Interviewer: The target is the UPF0102 protein H8F25_02595 from Cyanobacteriota: MRTAQQRQGDWAEQRALRLLRQRGWRLLDRQWRCRWGELDLVLRKGQRLLLVEVKARRPGACDGGGLAALRGEKRLRLARSWACWLAAHPDWQRSPVEMVAALVPLPPARLPVRWIRLEG

The starting minibinder is: MTKEELLAELDRERERAAAGDEASLRRISRLEGAFRRLAREYGASPSKVRDVIGLFDFARESKGAERAGVYEILKQFVAAVERQ

Computed backbone of the complex, before any changes:
Amino acid sequence: MRTAQQRQGDWAEQRALRLLRQRGWRLLDRQWRCRWGELDLVLRKGQRLLLVEVKARRPGACDGGGLAALRGEKRLRLARSWACWLAAHPDWQRSPVEMVAALVPLPPARLPVRWIRLEG
Amino acid sequence: MTKEELLAELDRERERAAAGDEASLRRISRLEGAFRRLAREYGASPSKVRDVIGLFDFARESKGAERAGVYEILKQFVAAVERQ
Repeated sequence: MRTAQQRQGDWAEQRALRLLRQRGWRLLDRQWRCRWGELDLVLRKGQRLLLVEVKARRPGACDGGGLAALRGEKRLRLARSWACWLAAHPDWQRSPVEMVAALVPLPPARLPVRWIRLEG
Repeated sequence: MTKEELLAELDRERERAAAGDEASLRRISRLEGAFRRLAREYGASPSKVRDVIGLFDFARESKGAERAGVYEILKQFVAAVERQ
């Protein structure tokens, strides 16, 4: 049984995925797990890889809900999970990767998805 | 050591890890030191330096294909460091 929060997260992921597909990205993995964490979306466009972390935002959410996910500790955990993904997918090991966060407003909000690069 | 030389050494470590070779704490620490010197020369931001240092720690904690993945990500992070 999925909770309301899990359904909201799934909805947000699908919205982000639709927007990325419209821009030519193709999904390789979704909710991929390893012992160090989970990757929300892994996509490709040609030889390029994109790692997308999706955060559903409730109306009125403050900085702590979205920007806290971009802190350095989060980036390091994502990088470690990414290393595990590369180990499991050796054909992609040398491909350039970009890491982004998608802040997806939940209804009834009408703001667009906010895309933030997670630089190393 | 130049940025290009550091990237080449990181790729050699990736290859060793992929081949199943044991980690060498001495070699990992030498490359981290080289990165710290490079970062000072380039004026890299403290947050970028901290991220790369954290990845060197992950390399020490990993082995085999997992460590090779860490070295590949290290290469990408180091390559993204630009002169100020």

Designer: Every structure and binding effect here is computed, not measured.

Interviewer: Does the binder substitution A80→K improve complementarity with the target?

Designer: Yes, predicted binding improves greatly. A80, on binder helix 4, has no consistent target contact, while the longer lysine just reaches the target's strand residue V97. So light a touch doesn't explain so large a gain. This candidate becomes the incumbent, the design that further substitutions build on.

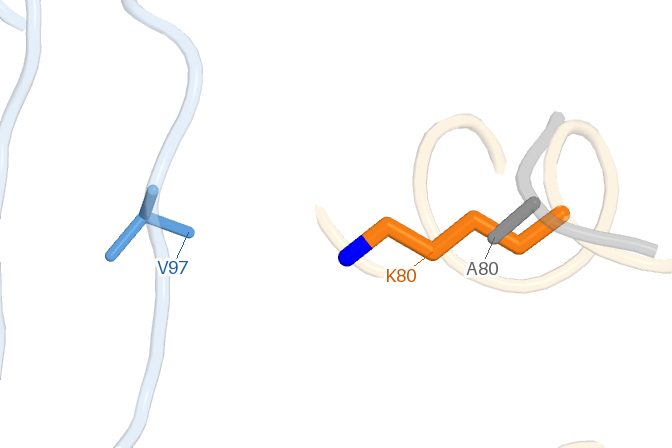
A80→K beside target V97, with the old side chain gray, the new one orange and the target blue. These views use one predicted model apiece and draw its polar contacts as dashes; some don't hold up in repeat predictions, and the text doesn't count them.

Interviewer: Is S47→T an upgrade?

Designer: No, it is predicted to be more of a sidegrade. On binder helix 3, serine grazes target G120 and threonine grazes target R75. Binder E15 also gains a salt bridge to target R94. Exchanging small hydroxyl side chains at the fringe probably changes little, and the incumbent keeps S47.

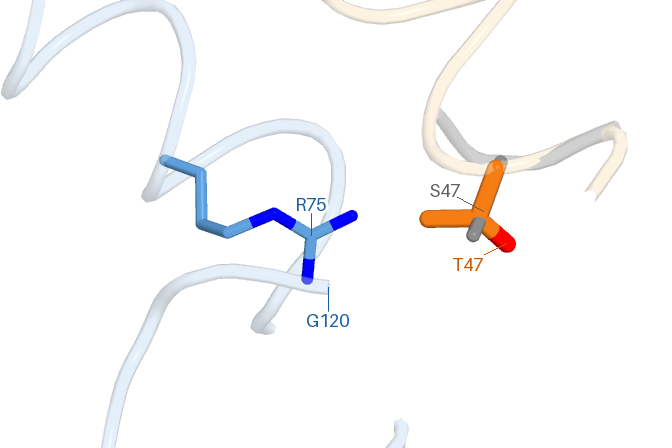
S47→T with target R75 and G120.

Interviewer: What's the binding outcome of F77→Q?

Designer: A large predicted reduction. F77, on binder helix 4, has no stable target contact in the incumbent, yet with glutamine the binder cannot be placed reliably. Lost contacts don't account for that. The aromatic ring may support the binder's own packing in a way a polar amide cannot. F77 stays.

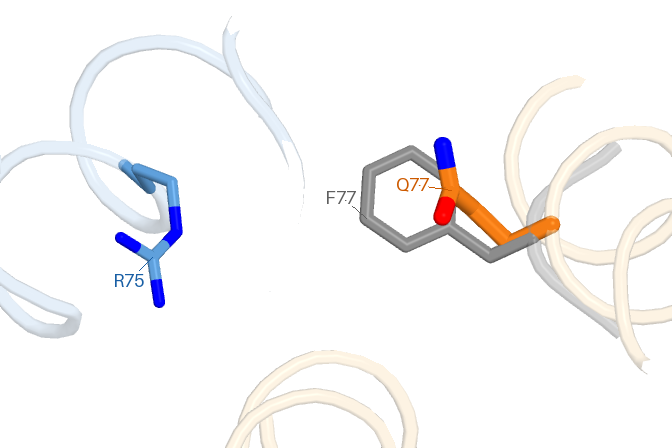
F77→Q with target R75.

Interviewer: Is the K48→L/Q76→I candidate predicted to bind more strongly?

Designer: No, it appears to bind more weakly. On helix 3, binder K48 rests against target G120, whereas leucine only brushes target E119. On helix 4, binder Q76 hydrogen-bonds to the backbone of target S95, while isoleucine lies against target V97. Losing that bond or the lysine contact may outweigh the contacts gained elsewhere, but the effects can't be separated. Neither substitution is kept.

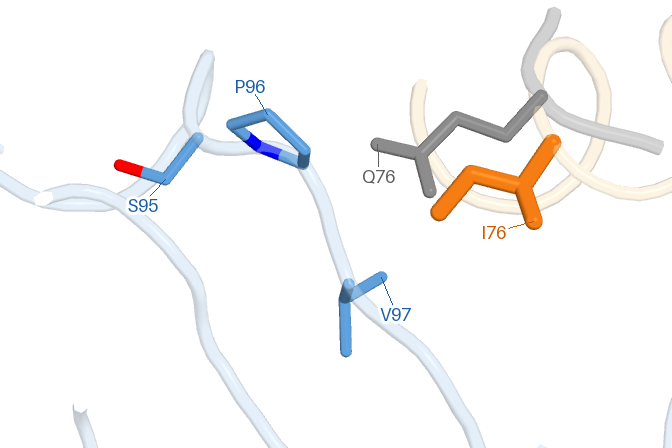
Q76→I with target S95, P96 and V97.

Interviewer: Is A65→I likely to hurt the interaction?

Designer: Yes, it is expected to hurt. Both side chains sit against target A87 from the start of binder helix 4, and binder Q76 gains a hydrogen bond to the backbone of target V97. The contacts show no obvious penalty, though a bulky, branched residue may fit this spot poorly. A65 remains.

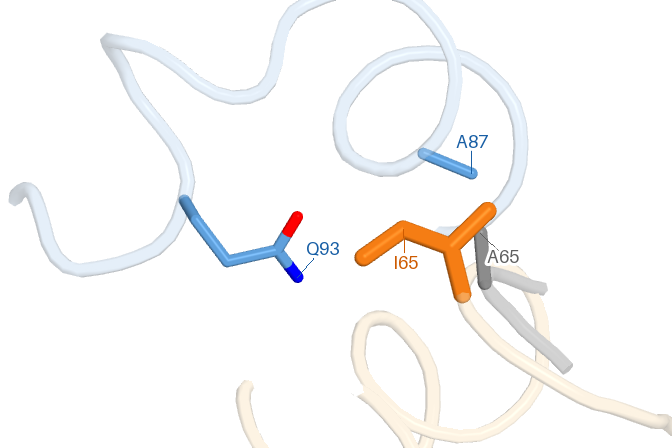
A65→I with target A87 and Q93.

Interviewer: Does D51→S/F58→L improve the fit at the interface?

Designer: No, modelled binding worsens sharply. Both sit on binder helix 3. D51 forms a salt bridge with target R75, whereas serine only skims target R75 and L76. Binder F58 covers target L76 and R80, and leucine retains just R80. A new hydrogen bond from binder S47 to target R75 apparently can't compensate. The lost charge, the lost ring or both could be responsible, and the incumbent stands.

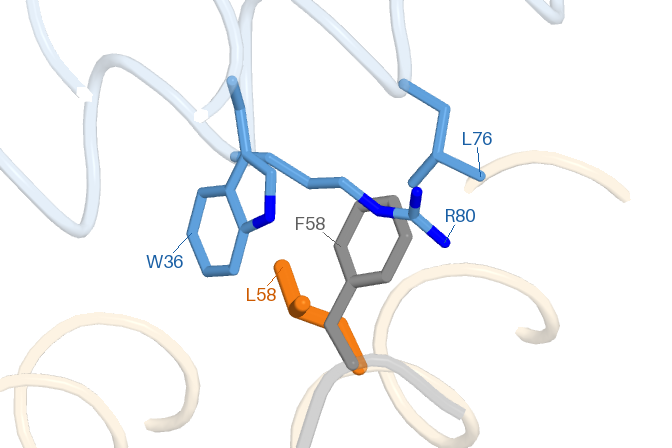
F58→L with target W36, L76 and R80.

Interviewer: Is G69→L/K80→M an upgrade?

Designer: No, a major downgrade in the predictions. On binder helix 4, G69 lightly touches target A83 and L86, as K80 does target V97. With both replaced, no dependable binding arrangement emerges. Leucine may crowd the target helix where glycine allows a close approach, but methionine also removes a charge, so the cause is uncertain. Both are dropped.

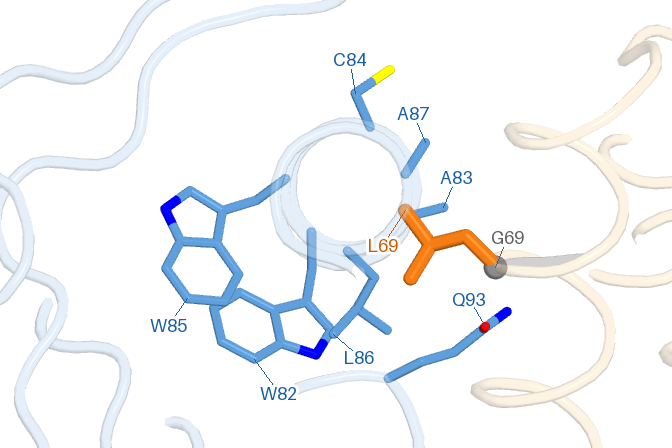
G69→L, laid onto the incumbent's pose, with target residues including A83, L86 and A87.

Interviewer: What does E15→D do to binding?

Designer: No meaningful shift is predicted. E15, on binder helix 1, hardly meets target R94, while the shorter aspartate forms a salt bridge with it. Such a bridge may earn little because both charges must give up some contact with water. The incumbent keeps E15.

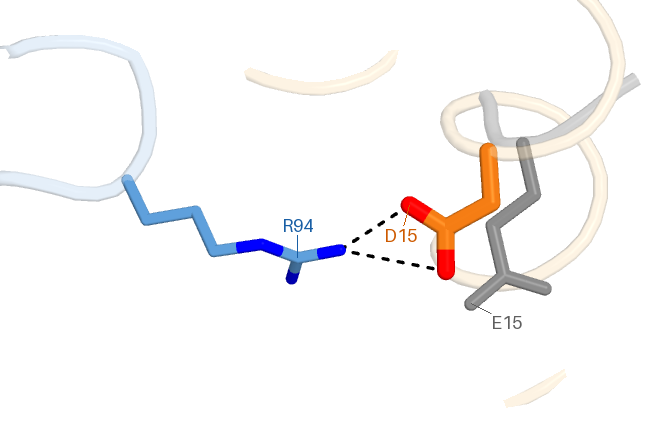
E15→D with target R94.

Interviewer: Is the I73→P candidate predicted to bind more strongly?

Designer: No, it appears weaker. Proline touches the same target residues as isoleucine, W82, A83 and L86, and binder F77 gains contacts with target A79 and G120. However, binder Q76 loses its hydrogen bond to the backbone of target S95. Proline lacks the amide hydrogen a helix relies on, so it plausibly distorts binder helix 4. It isn't carried forward.

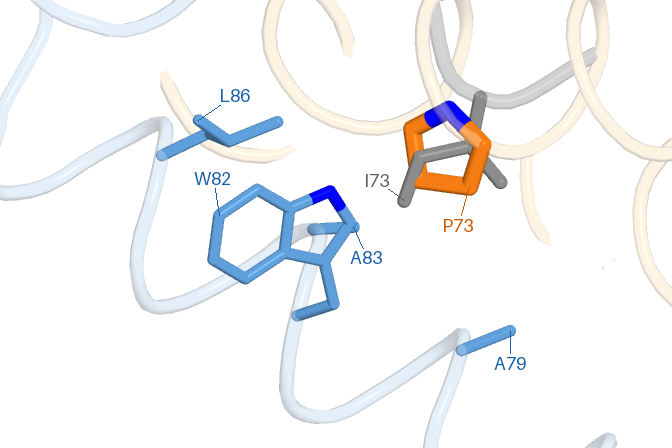
I73→P with target A79, W82, A83 and L86.

Interviewer: Is R14→D likely to harm the interaction?

Designer: Yes, the predicted harm is severe. R14, on binder helix 1, sits near the like charge of target R94, and aspartate turns that into a salt bridge. Meanwhile, binder A65 loses contact with target A87. These changes hardly explain such a drop. Another acid near binder D11 and E15 might unsettle the helix. R14 stays.

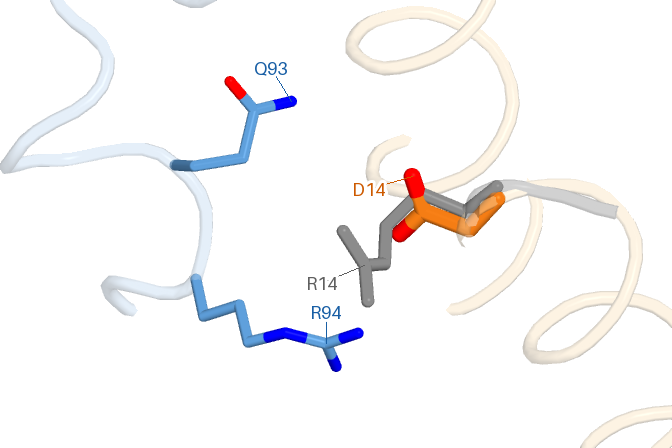
R14→D with target Q93 and R94.

Interviewer: Does E72→A/Q76→Y improve complementarity?

Designer: Yes, computed binding improves. On binder helix 4, E72 leans on target R94, while alanine meets target Q93. Tyrosine trades glutamine's hydrogen bond to the target's S95 backbone for one to its M99 backbone, and spreads over target V97, E98, M99 and E119. Binder F77 also settles against target M99 and E119, and binder K75 is no longer near the like charge of target R94. Broader packing may help, though neither substitution can take sole credit. Both enter the incumbent.

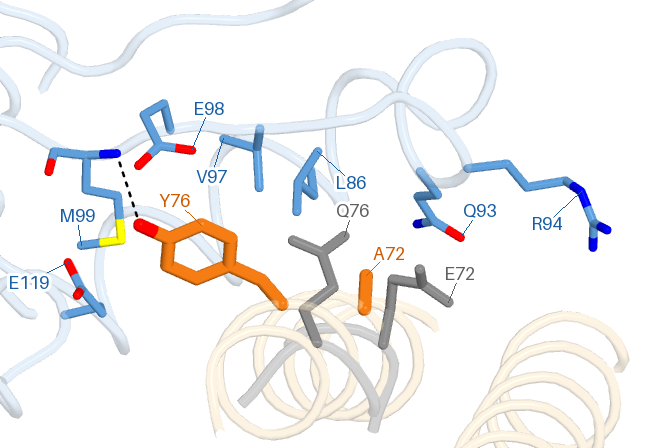
E72→A/Q76→Y with target residues including Q93, R94, V97 and M99.

Interviewer: Is A65→P an upgrade?

Designer: No, a predicted sidegrade. Alanine rests on target A87, while proline only grazes target A87 and Q93, and binder E66 gains contact with target C84. Proline is probably tolerated because this is the start of helix 4, where its missing amide hydrogen matters little. The incumbent is unchanged.

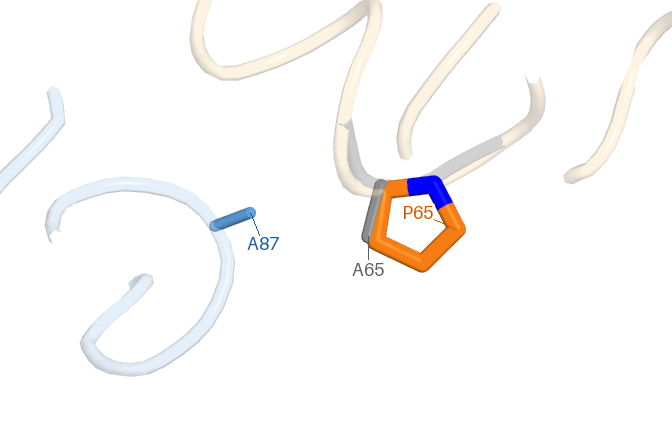
A65→P with target A87.

Interviewer: What's the binding outcome of Y76→D?

Designer: No meaningful shift in the prediction. Aspartate keeps only the contact with target V97, and binder A65 leaves target A87. Binder K80, however, gains a hydrogen bond to the backbone of target V97, which may compensate. This suggests that tyrosine's broad contact isn't essential, although the incumbent retains Y76.

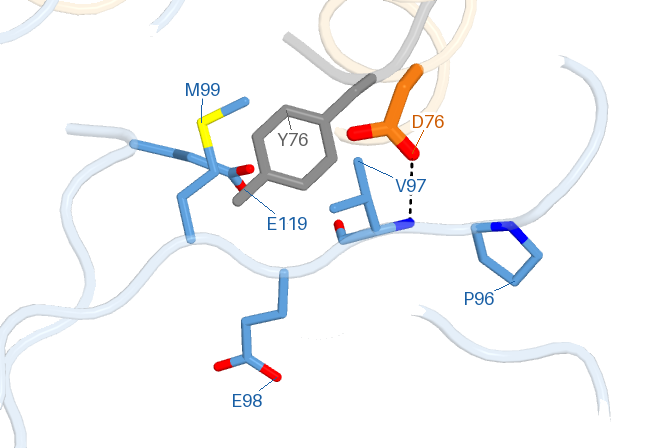
Y76→D with target P96, V97, E98, M99 and E119.

Interviewer: Is the A65→F/F77→H candidate expected to bind more strongly?

Designer: No, it is predicted to bind far more weakly. In the incumbent, A65 meets target A87 and F77 meets target M99 and E119, but this candidate has no trustworthy placement. Extra bulk at 65 and greater polarity at 77 each echo an earlier setback, so either could contribute. Neither is adopted.

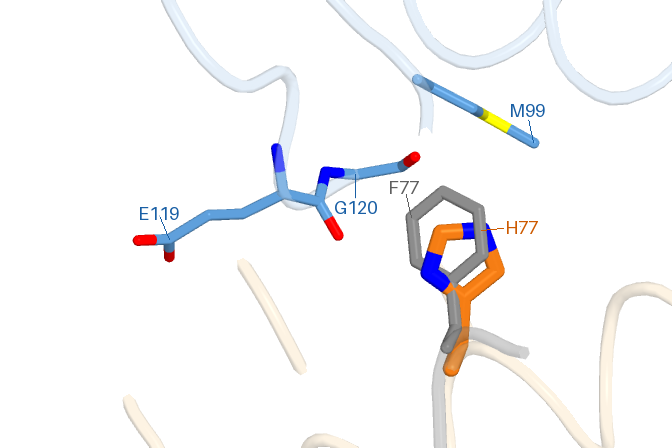
F77→H with target M99, E119 and G120.

Interviewer: Is I73→A likely to hurt the interaction?

Designer: No, it is predicted to help a great deal. Isoleucine spans target W82, A83 and L86, while alanine touches only A83. Binder helix 3 changes its contacts too: the G54 backbone gains a hydrogen bond to target R80, and L55 shifts from target L76 to A79 and R80. Contacts with target A87 and E98 are lost. A small residue that, unlike proline, favors a helix may let both binder helices seat better. This candidate becomes the incumbent.

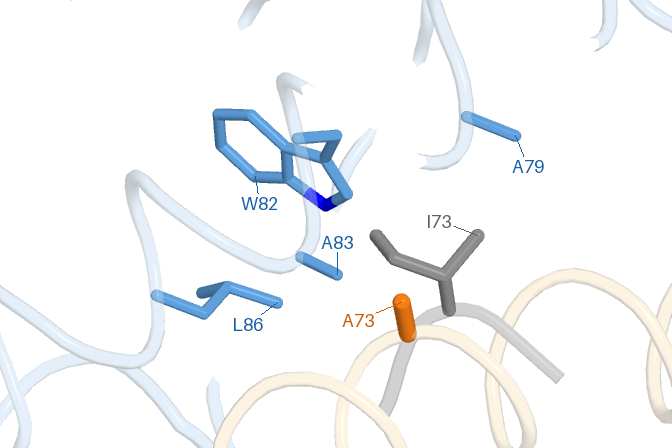
I73→A with target A79, W82, A83 and L86.

Interviewer: Does L55→Y improve the fit with the target?

Designer: No, predicted binding worsens greatly. L55, on binder helix 3, nestles against target A79 and R80, and with tyrosine the binder's position becomes uncertain. The larger, rigid ring probably lacks room against that target helix. L55 stays.

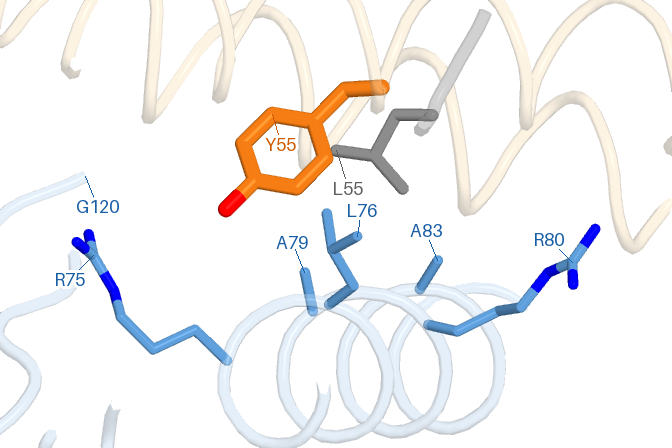
L55→Y with target residues including L76, A79 and R80.

Interviewer: Is A72→H/Y76→W an upgrade?

Designer: No, a steep predicted downgrade. Histidine keeps alanine's contacts with target L86 and Q93, adding W82 and a hydrogen bond to the Q93 backbone. Tryptophan keeps tyrosine's contacts with target V97 and M99, adding L118 and a hydrogen bond to the V97 backbone. But binder R14 loses its hydrogen bond and packing with target Q93, and binder G54 loses its bond to target R80. The added bulk may tilt the binder out of its seat. Neither is kept.

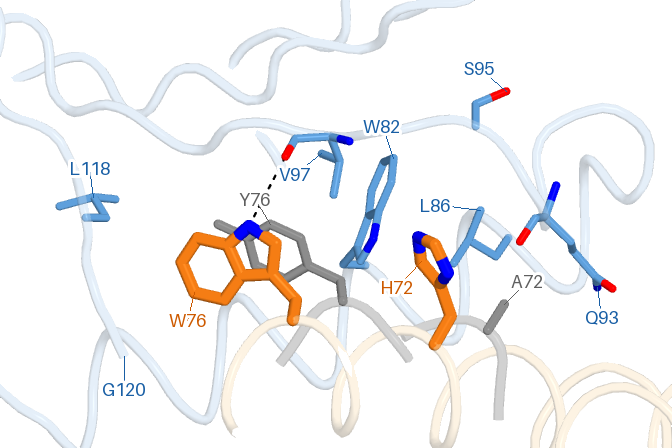
A72→H/Y76→W with target residues including W82, L86, Q93, V97 and L118.

Interviewer: Which design ranks best overall?

Designer: The incumbent, carrying E72→A/I73→A/Q76→Y/A80→K. It is predicted to bind far better than the start, with a confidently modelled interface: MTKEELLAELDRERERAAAGDEASLRRISRLEGAFRRLAREYGASPSKVRDVIGLFDFARESKGAERAGVYAALKYFVAKVERQ

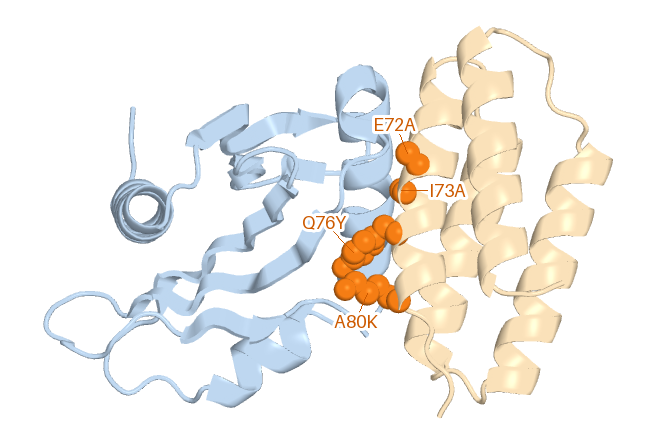
The final complex, with the target pale blue, the binder pale orange and side chains that differ from the start as orange spheres.

Interviewer: What does this target want from a binder?

Designer: The predictions favor a close fit against the target helix spanning A79 to L86. On binder helix 3, that means leucine at 55 and a G54 backbone within reach of target R80. They also favor keeping an acid at 51 for target R75 and an aromatic ring at 58, though those are only varied together.

On binder helix 4, they favor a small, helix-friendly residue at 73, phenylalanine at 77 against target A79 and M99, and lysine at 80, whose role remains unclear. Alanine at 72 works with either tyrosine or aspartate at 76, facing target V97. Around this core, binder D11 and E66 form salt bridges with target R94 and R35, respectively, though neither is varied, and binder R14 hydrogen-bonds to target Q93.

The predictions argue against proline at binder position 73, polar residues at 77, aspartate at 14 and extra bulk at 55 or 65. Paired substitutions also cast doubt on enlarging 69, or 72 and 76 together beyond alanine and tyrosine. How the whole binder seats appears to matter more than how much any one side chain touches.